Mutational analysis of a nanobody designed against isopentenyl-diphosphate Delta-isomerase

The target was isopentenyl-diphosphate Delta-isomerase from Gammaproteobacteria.

Target sequence: MERNKVILVDVNDNSLGYADKMQAHEAGLLHRAFSIFIMRKFHDKTEILLQQRALTKYHCAGLWSNTCCSHPQPNDNLQHSALKRLEEELGFKLNSITWVDSHIYQAQLENSLIEHEFDHLFVNLLTQSESDNLEVRPNPVEVNNIKWLSINEIEQALKSHPEQFTPWFEATFFKVINKLSLTR

Starting nanobody, numbered sequentially along the chain: QVQLVESGGGLVQAGGSLRLSCAASRRTFEDYNVAWFRQAPGKEREFVAKILLFLDLTTYGDSVKGRFTISRDNAEYLVYLQMDSLKPEDTAVYYCAATDLNNFSVDAEDFDYWGQGTQVTVSS

The two are predicted to dock like this:
């Protein structure tokens, strides 16, 4: 299945069919998406793996975001699509990720595009062994760089340099950490 | 590897208090979430309280909310259940259980490791 399609949904996440990805963004059509947050404990702090979007991306190039976000493939399970995309972008496999919440996000982007998503939020809290052995291999077509930041470092970066992050990141980040009641 | 040992059960009068302890391990505190369940005679296991050790999040069953407090001692790898304002209905065997740190469920069927249990009896 080509990656140029998105699943259109209503406000309750009921499927309404498919649309061309660019056309959905041009018209601001509500479509299904996922966001993944990979977390570790490092020196007694909770850190999140962030990605910097490749400099060649059509929109939000070079901006920082959560571990991975994309659209589920037609005819595929949401969790399976998310895990498959994680491997494609960052070069590592996880056996599962855990759904924690969803939200509807809408924002104006560059080039007259509109992001309008029913976003499913997933986490994976790495065991100590997984954290110690994880090797991240970013796909340079999609990802320019990666970074582990603590919750507090992310909050400070959002305050001092909000322009370095994608338009969806702040709302999505706070939705996840508030749902999980993470210590700041 | 994951070993859970409950202690602190006993007989107490209604309105009294008890503190249960669950002895665990460093591995448990790093890789698992811990919960207390209870089972009264002739009843199914009931969720009491859960602590997500990675996230420091606590969750309580409706029947104990406001009366019971789950907490931890990271140095000794202990999980506590402080039970206040005890009622005869709280009489049960109390179990400490553990599940994967990414499992946020409160259903007994989702817990992989179980202690032997400790009896709590509340007299009227």
């Amino acid at each position: 299945m080509e990656r140029n399609k998105v699943i259109l949904v209503d406000v309750n996440d009921n499927s309404l069919g498919y649309a061309d990805k660019m056309q959905a963004h041009e018209a601001g059509l509500l479509h299904r998406a996922f966001s993944i947050f990979i977390m570790r404990k490092f020196h007694d702090k909770t850190e999140i793996l962030l990605q910097q979007r490749a400099l060649t991306k059509y929109h939000c190039a070079g901006l920082w975001s959560n571990t991975c976000c994309s659209h589920p493939q037609p005819n595929d399970n949401l969790q399976h699509s998310a895990l498959k995309r994680l491997e494609e972008e960052l070069g590592f496999k996880l056996n599962s990720i855990t759904w924690v919440d969803s939200h509807i996000y809408q924002a104006q982007l560059e080039n007259s595009l509109i992001e309008h998503e029913f976003d499913h939020l997933f986490v994976n809290l790495l065991t100590q062994s997984e954290s110690d052995n994880l090797e991240v291999r970013p796909n340079p077509v999609e990802v320019n760089n990666i970074k582990w930041l603590s919750i507090n470092e992310i909050e400070q970066a959002l305050k001092s340099h909000p322009e370095q992050f994608t338009p969806w990141f702040e709302a999505t980040f706070f939705k996840v950490i508030n749902k999980l009641s993470l210590t700041r | 590897q994951v070993q859970l040992v409950e202690s602190g059960g006993g007989l107490v009068q209604a309105g009294g208090s008890l503190r249960l302890s669950c002895a665990a391990s460093r591995r448990t505190f790093e890789d698992y979430n811990v919960a207390w369940f209870r089972q009264a005679p002739g009843k199914e296991r009931e969720f009491v309280a859960k602590i997500l050790l990675f996230l420091d999040l606590t969750t309580y069953g409706d029947s104990v909310k406001g009366r019971f407090t789950i907490s931890r001692d990271n140095a000794e790898y202990l999980v506590y259940l402080q039970m206040d304002s005890l009622k005869p209905e709280d009489t049960a065997v109390y179990y400490c259980a553990a599940t994967d740190l990414n499992n946020f469920s409160v259903d007994a069927e989702d817990f992989d490791y179980w202690g032997q249990g400790t009896q709590v009896t509340v007299s009227s």

All structures and binding effects were computed, not measured, and may be mistaken.

The first mutant, Glu30Ser, altered a CDR1 residue that rested against target Gln128. The bottom line was that predicted binding stayed about the same, and the starting design remained the incumbent. Serine only grazed target Thr127 and Gln128, while binder Leu57 picked up a contact with target Ser181. The glutamate contact therefore seemed dispensable.

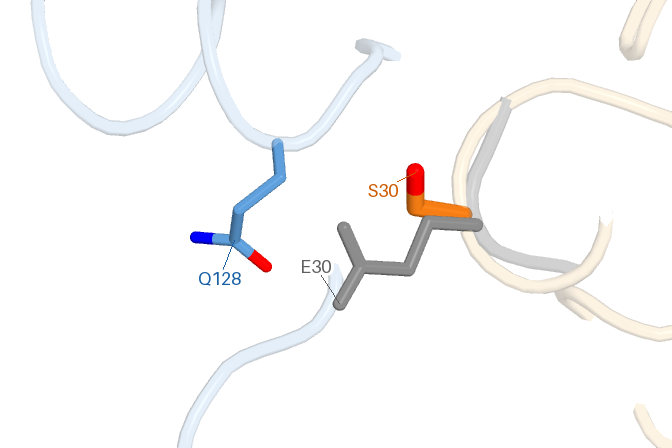
Glu30Ser beside target Gln128, with the old side chain gray, the new one orange and target residues blue. In every panel, a dashed line is a polar contact in that particular model; the text follows the consensus of the predictions, so the two can differ.

Phe104Trp enlarged a CDR3 residue that lay against target Thr98, Val100, Val123, Leu125 and Leu180. The modelled interface was judged likely better than the incumbent's, and the mutation was carried forward. Tryptophan touched the same residues, so its broader ring may simply have covered this largely hydrophobic patch more fully.

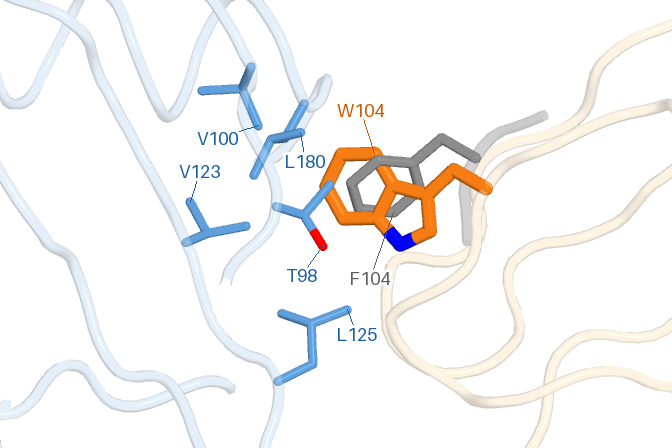
Phe104Trp with target Thr98, Val100, Val123, Leu125 and Leu180.

Asn102Ser shortened a CDR3 residue that touched target Asn124 and Leu125, hydrogen-bonding to Thr98 through its own backbone and to the Leu125 backbone through its side chain. Upon this mutation, the complex was predicted to form far less readily. No reliable binding arrangement emerged. Serine, although polar, was probably too short to replace the amide's bond to Leu125.

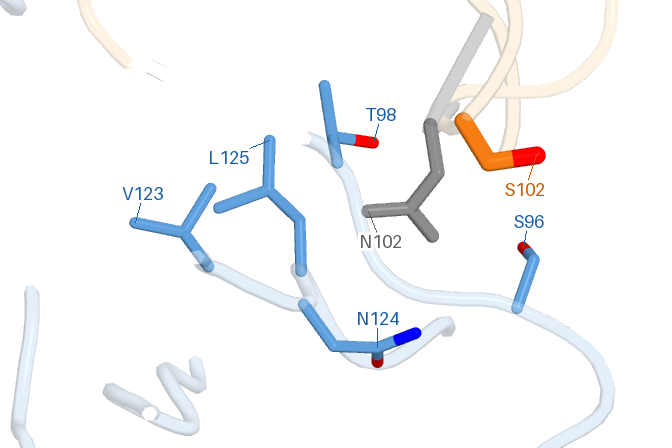
Asn102Ser, laid onto the earlier design's pose, with target Thr98, Asn124 and Leu125.

Phe54Ala removed a CDR2 ring that contacted target Met39, Arg40, Lys41, Thr46 and Leu125, at a position whose backbone also hydrogen-bonded to Lys41. Predicted binding went down sharply. The mutant could not be placed with confidence, presumably because a methyl group left too much nonpolar surface uncovered.

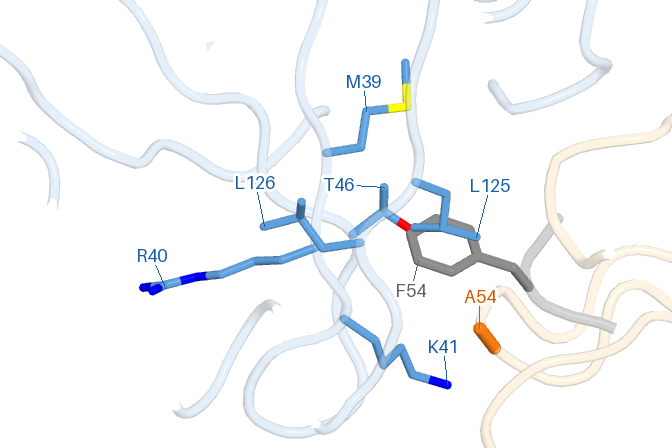
Phe54Ala with target Met39, Arg40, Lys41, Thr46 and Leu125.

Phe54Tyr added a hydroxyl to the same ring, between target Met39, Lys41 and Leu125. Within the binder, this change decreased the predicted affinity, and phenylalanine was retained. Tyrosine hydrogen-bonded to the backbone of target Met39, Arg40, Lys41 and Leu126, and binder Leu52 reached target Leu125, but packing against Met39 and Thr46 was lost. The new bonds may not have repaid the cost of burying a polar group.

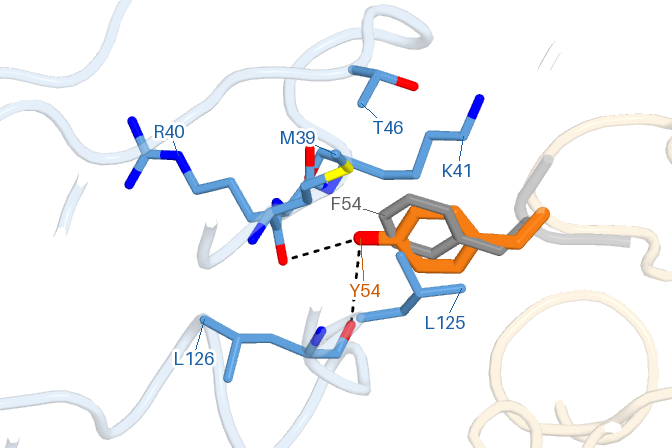
Phe54Tyr with target Met39, Arg40, Lys41, Thr46, Leu125 and Leu126.

Phe54Val exchanged that ring, which spanned target Met39 to Lys41 and met Leu125, for a small branched side chain. The net result was much poorer predicted binding, with no dependable model of the complex. Hydrophobicity alone was apparently insufficient, and valine, like alanine, probably lacked reach.

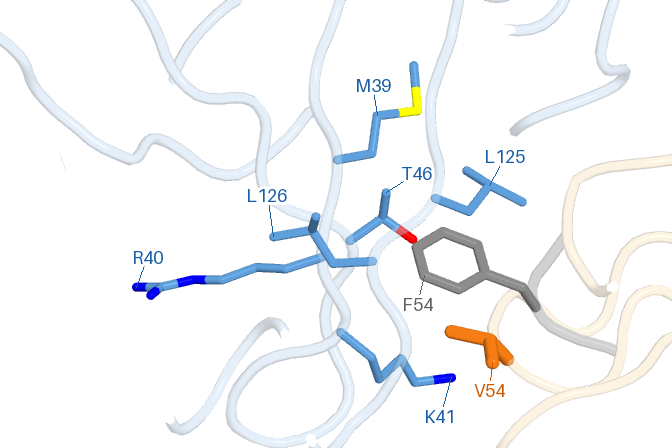
Phe54Val with target Met39, Lys41, Thr46 and Leu125.

Leu101Glu put a charge on a CDR3 residue that leaned on target Leu125. The interface was predicted to be far worse than the incumbent's, and its geometry was left uncertain. A carboxylate would be costly to strip of water beside a leucine, and nearby target Glu130 may have repelled it.

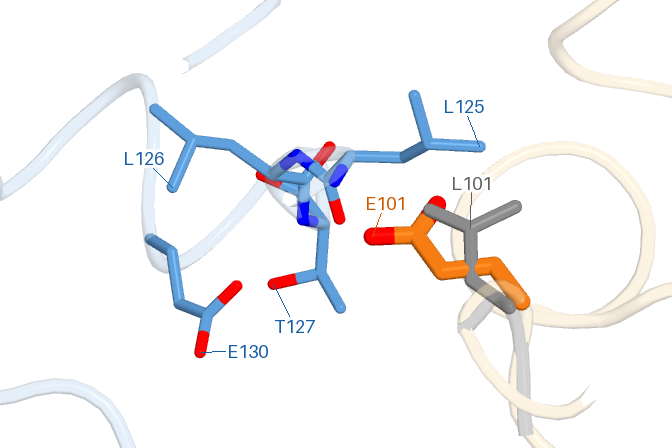
Leu101Glu, laid onto the earlier design's pose, with target Leu125, Thr127 and Glu130.

Phe54Leu placed an aliphatic side chain where the ring touched target Met39, Arg40, Lys41, Thr46 and Leu125. With this mutation the complex was expected to form more readily, and the mutant, Phe54Leu+Phe104Trp, became the incumbent. Leucine kept the backbone bond to Lys41 and packed against Lys41 and Leu125. Elsewhere, binder Leu52 gained contact with target Leu125, Leu55 with Lys41, and Trp104 with Met39, while binder Glu30 and Asp31 loosened their hold on target Thr127 and Gln128. Longer than valine but less bulky than either ring, leucine may have filled the site while letting its neighbors settle closer.

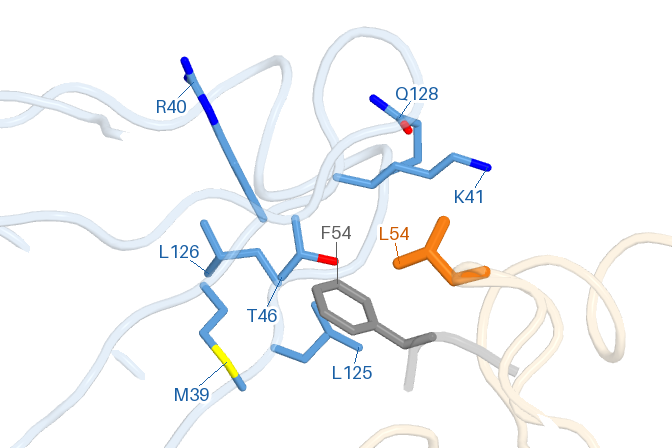
Phe54Leu with target Met39, Lys41, Thr46, Leu125 and Gln128.

Leu53Ile changed the branching of a CDR2 residue that had no consistent contact with the target. Computed binding fell steeply, and no credible placement was found. Contacts did not explain this result, although branching nearer the backbone might have distorted the loop bearing binder Leu54 and Leu55.

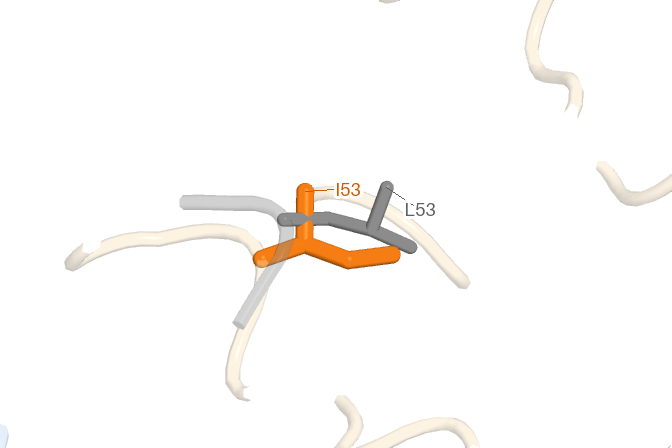
Leu53Ile, with no target residue close enough to be drawn.

Asn102Pro replaced the asparagine that bonded to target Thr98 and the Leu125 backbone. This change greatly decreased the nanobody's predicted affinity, and the complex was not modelled convincingly. Proline has neither a backbone NH nor a polar side chain, and it restricts loop shape, so both hydrogen bonds were probably at risk.

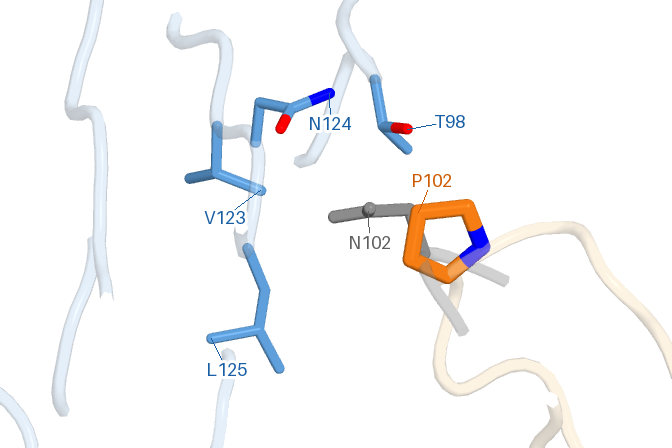
Asn102Pro, laid onto the earlier design's pose, with target Thr98, Asn124 and Leu125.

Asn102Val substituted a nonpolar residue of similar size for the amide lying against target Asn124 and Leu125. In sum, predicted binding was much poorer, again without a trustworthy structure. Valine retained a backbone NH, so the three substitutions together pointed to the side-chain amide as the feature that mattered.

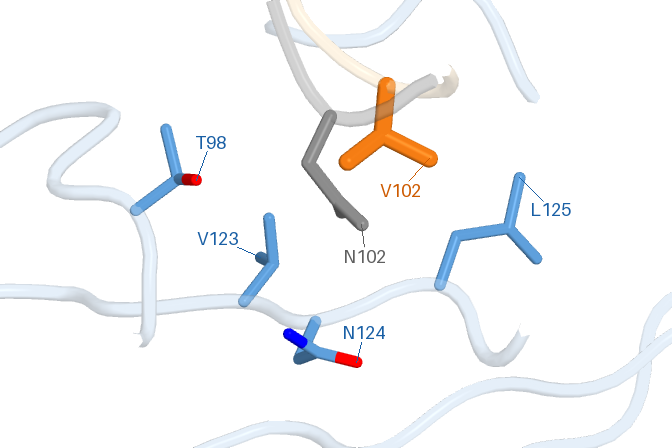
Asn102Val, laid onto the earlier design's pose, with target Thr98, Val123, Asn124 and Leu125.

Leu55Phe enlarged a CDR2 residue seated against target Lys41 and Leu125. Its predicted interface was far worse than that of the incumbent, and no firm binding mode appeared. The rigid ring may have been too large for the space that leucine occupied.

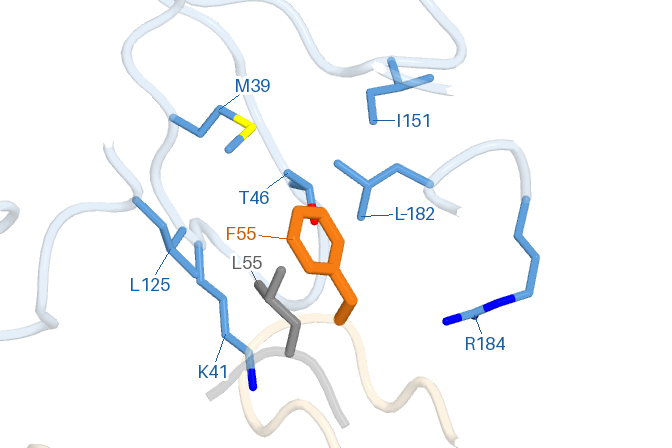
Leu55Phe, laid onto the earlier design's pose, with target Met39, Lys41, Thr46 and Leu125.

Leu55Thr made the same contact with target Lys41 and Leu125 depend on a smaller, more polar residue. Upon this mutation, the complex was computed to form much less readily, and its arrangement was unresolved. Threonine probably offered too little nonpolar surface. Taken with the phenylalanine result, this suggested a need for leucine's particular size and shape.

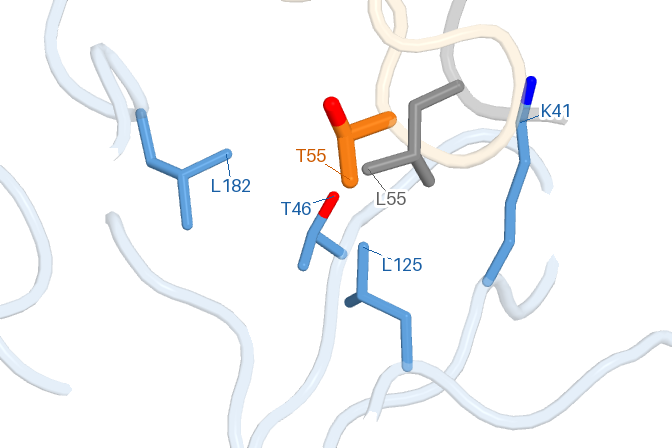
Leu55Thr with target Lys41, Thr46, Leu125 and Leu182.

Leu101Phe introduced a ring where the binder's leucine touched target Leu125 and Thr127. Predicted binding dropped markedly, leaving no well-defined complex. Since both a charged and an aromatic replacement fared badly, this position seemed to require a close fit as well as hydrophobicity.

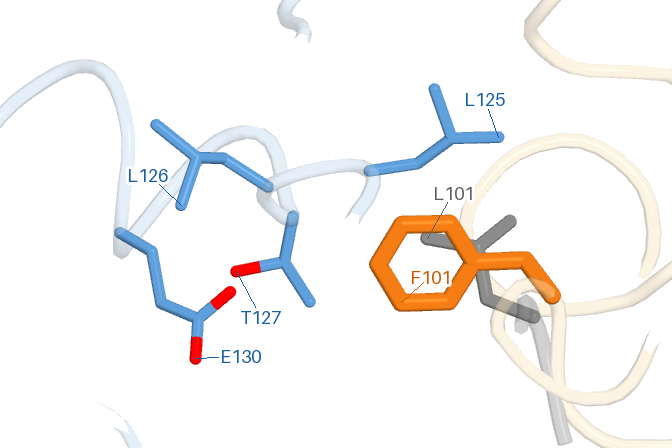
Leu101Phe with target Leu125, Leu126, Thr127 and Glu130.

Asp31Arg reversed the charge of a CDR1 residue that only brushed target Thr127. The change increased the predicted affinity and was adopted. Arginine made equally slight contact with Thr127, so direct contacts did not account for the gain. A longer-range electrostatic effect was possible but unproven.

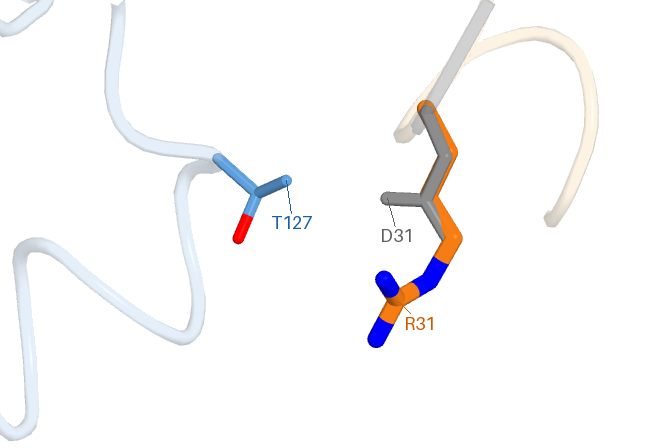
Asp31Arg beside target Thr127.

The best design overall was Asp31Arg+Phe54Leu+Phe104Trp. It was predicted to bind far better than the starting nanobody, although its modelled interface carried only moderate confidence.

Final sequence: QVQLVESGGGLVQAGGSLRLSCAASRRTFERYNVAWFRQAPGKEREFVAKILLLLDLTTYGDSVKGRFTISRDNAEYLVYLQMDSLKPEDTAVYYCAATDLNNWSVDAEDFDYWGQGTQVTVSS

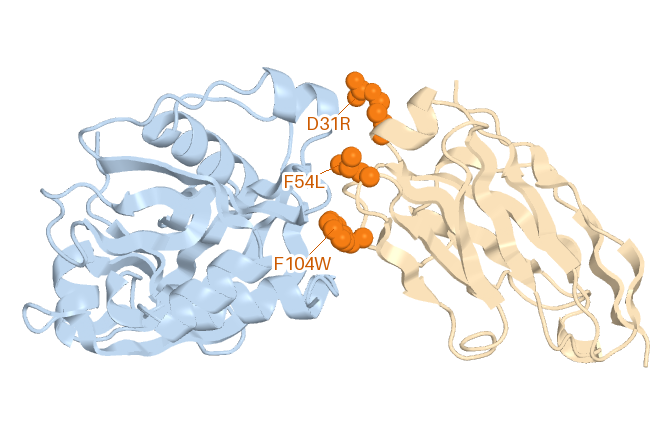
The whole final complex, with the target pale blue, the binder pale orange and side chains that differ from the start shown as orange spheres.

The predictions favored a binder that surrounded target Leu125 with well-fitted hydrophobic side chains. Binder leucines 52, 54, 55 and 101 all touched it, with Leu54 and Leu55 also packing against target Lys41 and Leu54 bonding to it through the backbone. Position 104 favored a large aromatic, tryptophan, against target Met39, Val123 and Leu180, while position 102 needed asparagine for its bonds to target Thr98 and the Leu125 backbone. At the periphery, position 30 tolerated serine and position 31 preferred arginine to aspartate. The predictions argued against small residues or tyrosine at 54, a ring or threonine at 55, a ring or negative charge at 101, loss of the amide at 102, and isoleucine at 53, despite that position's lack of steady target contact.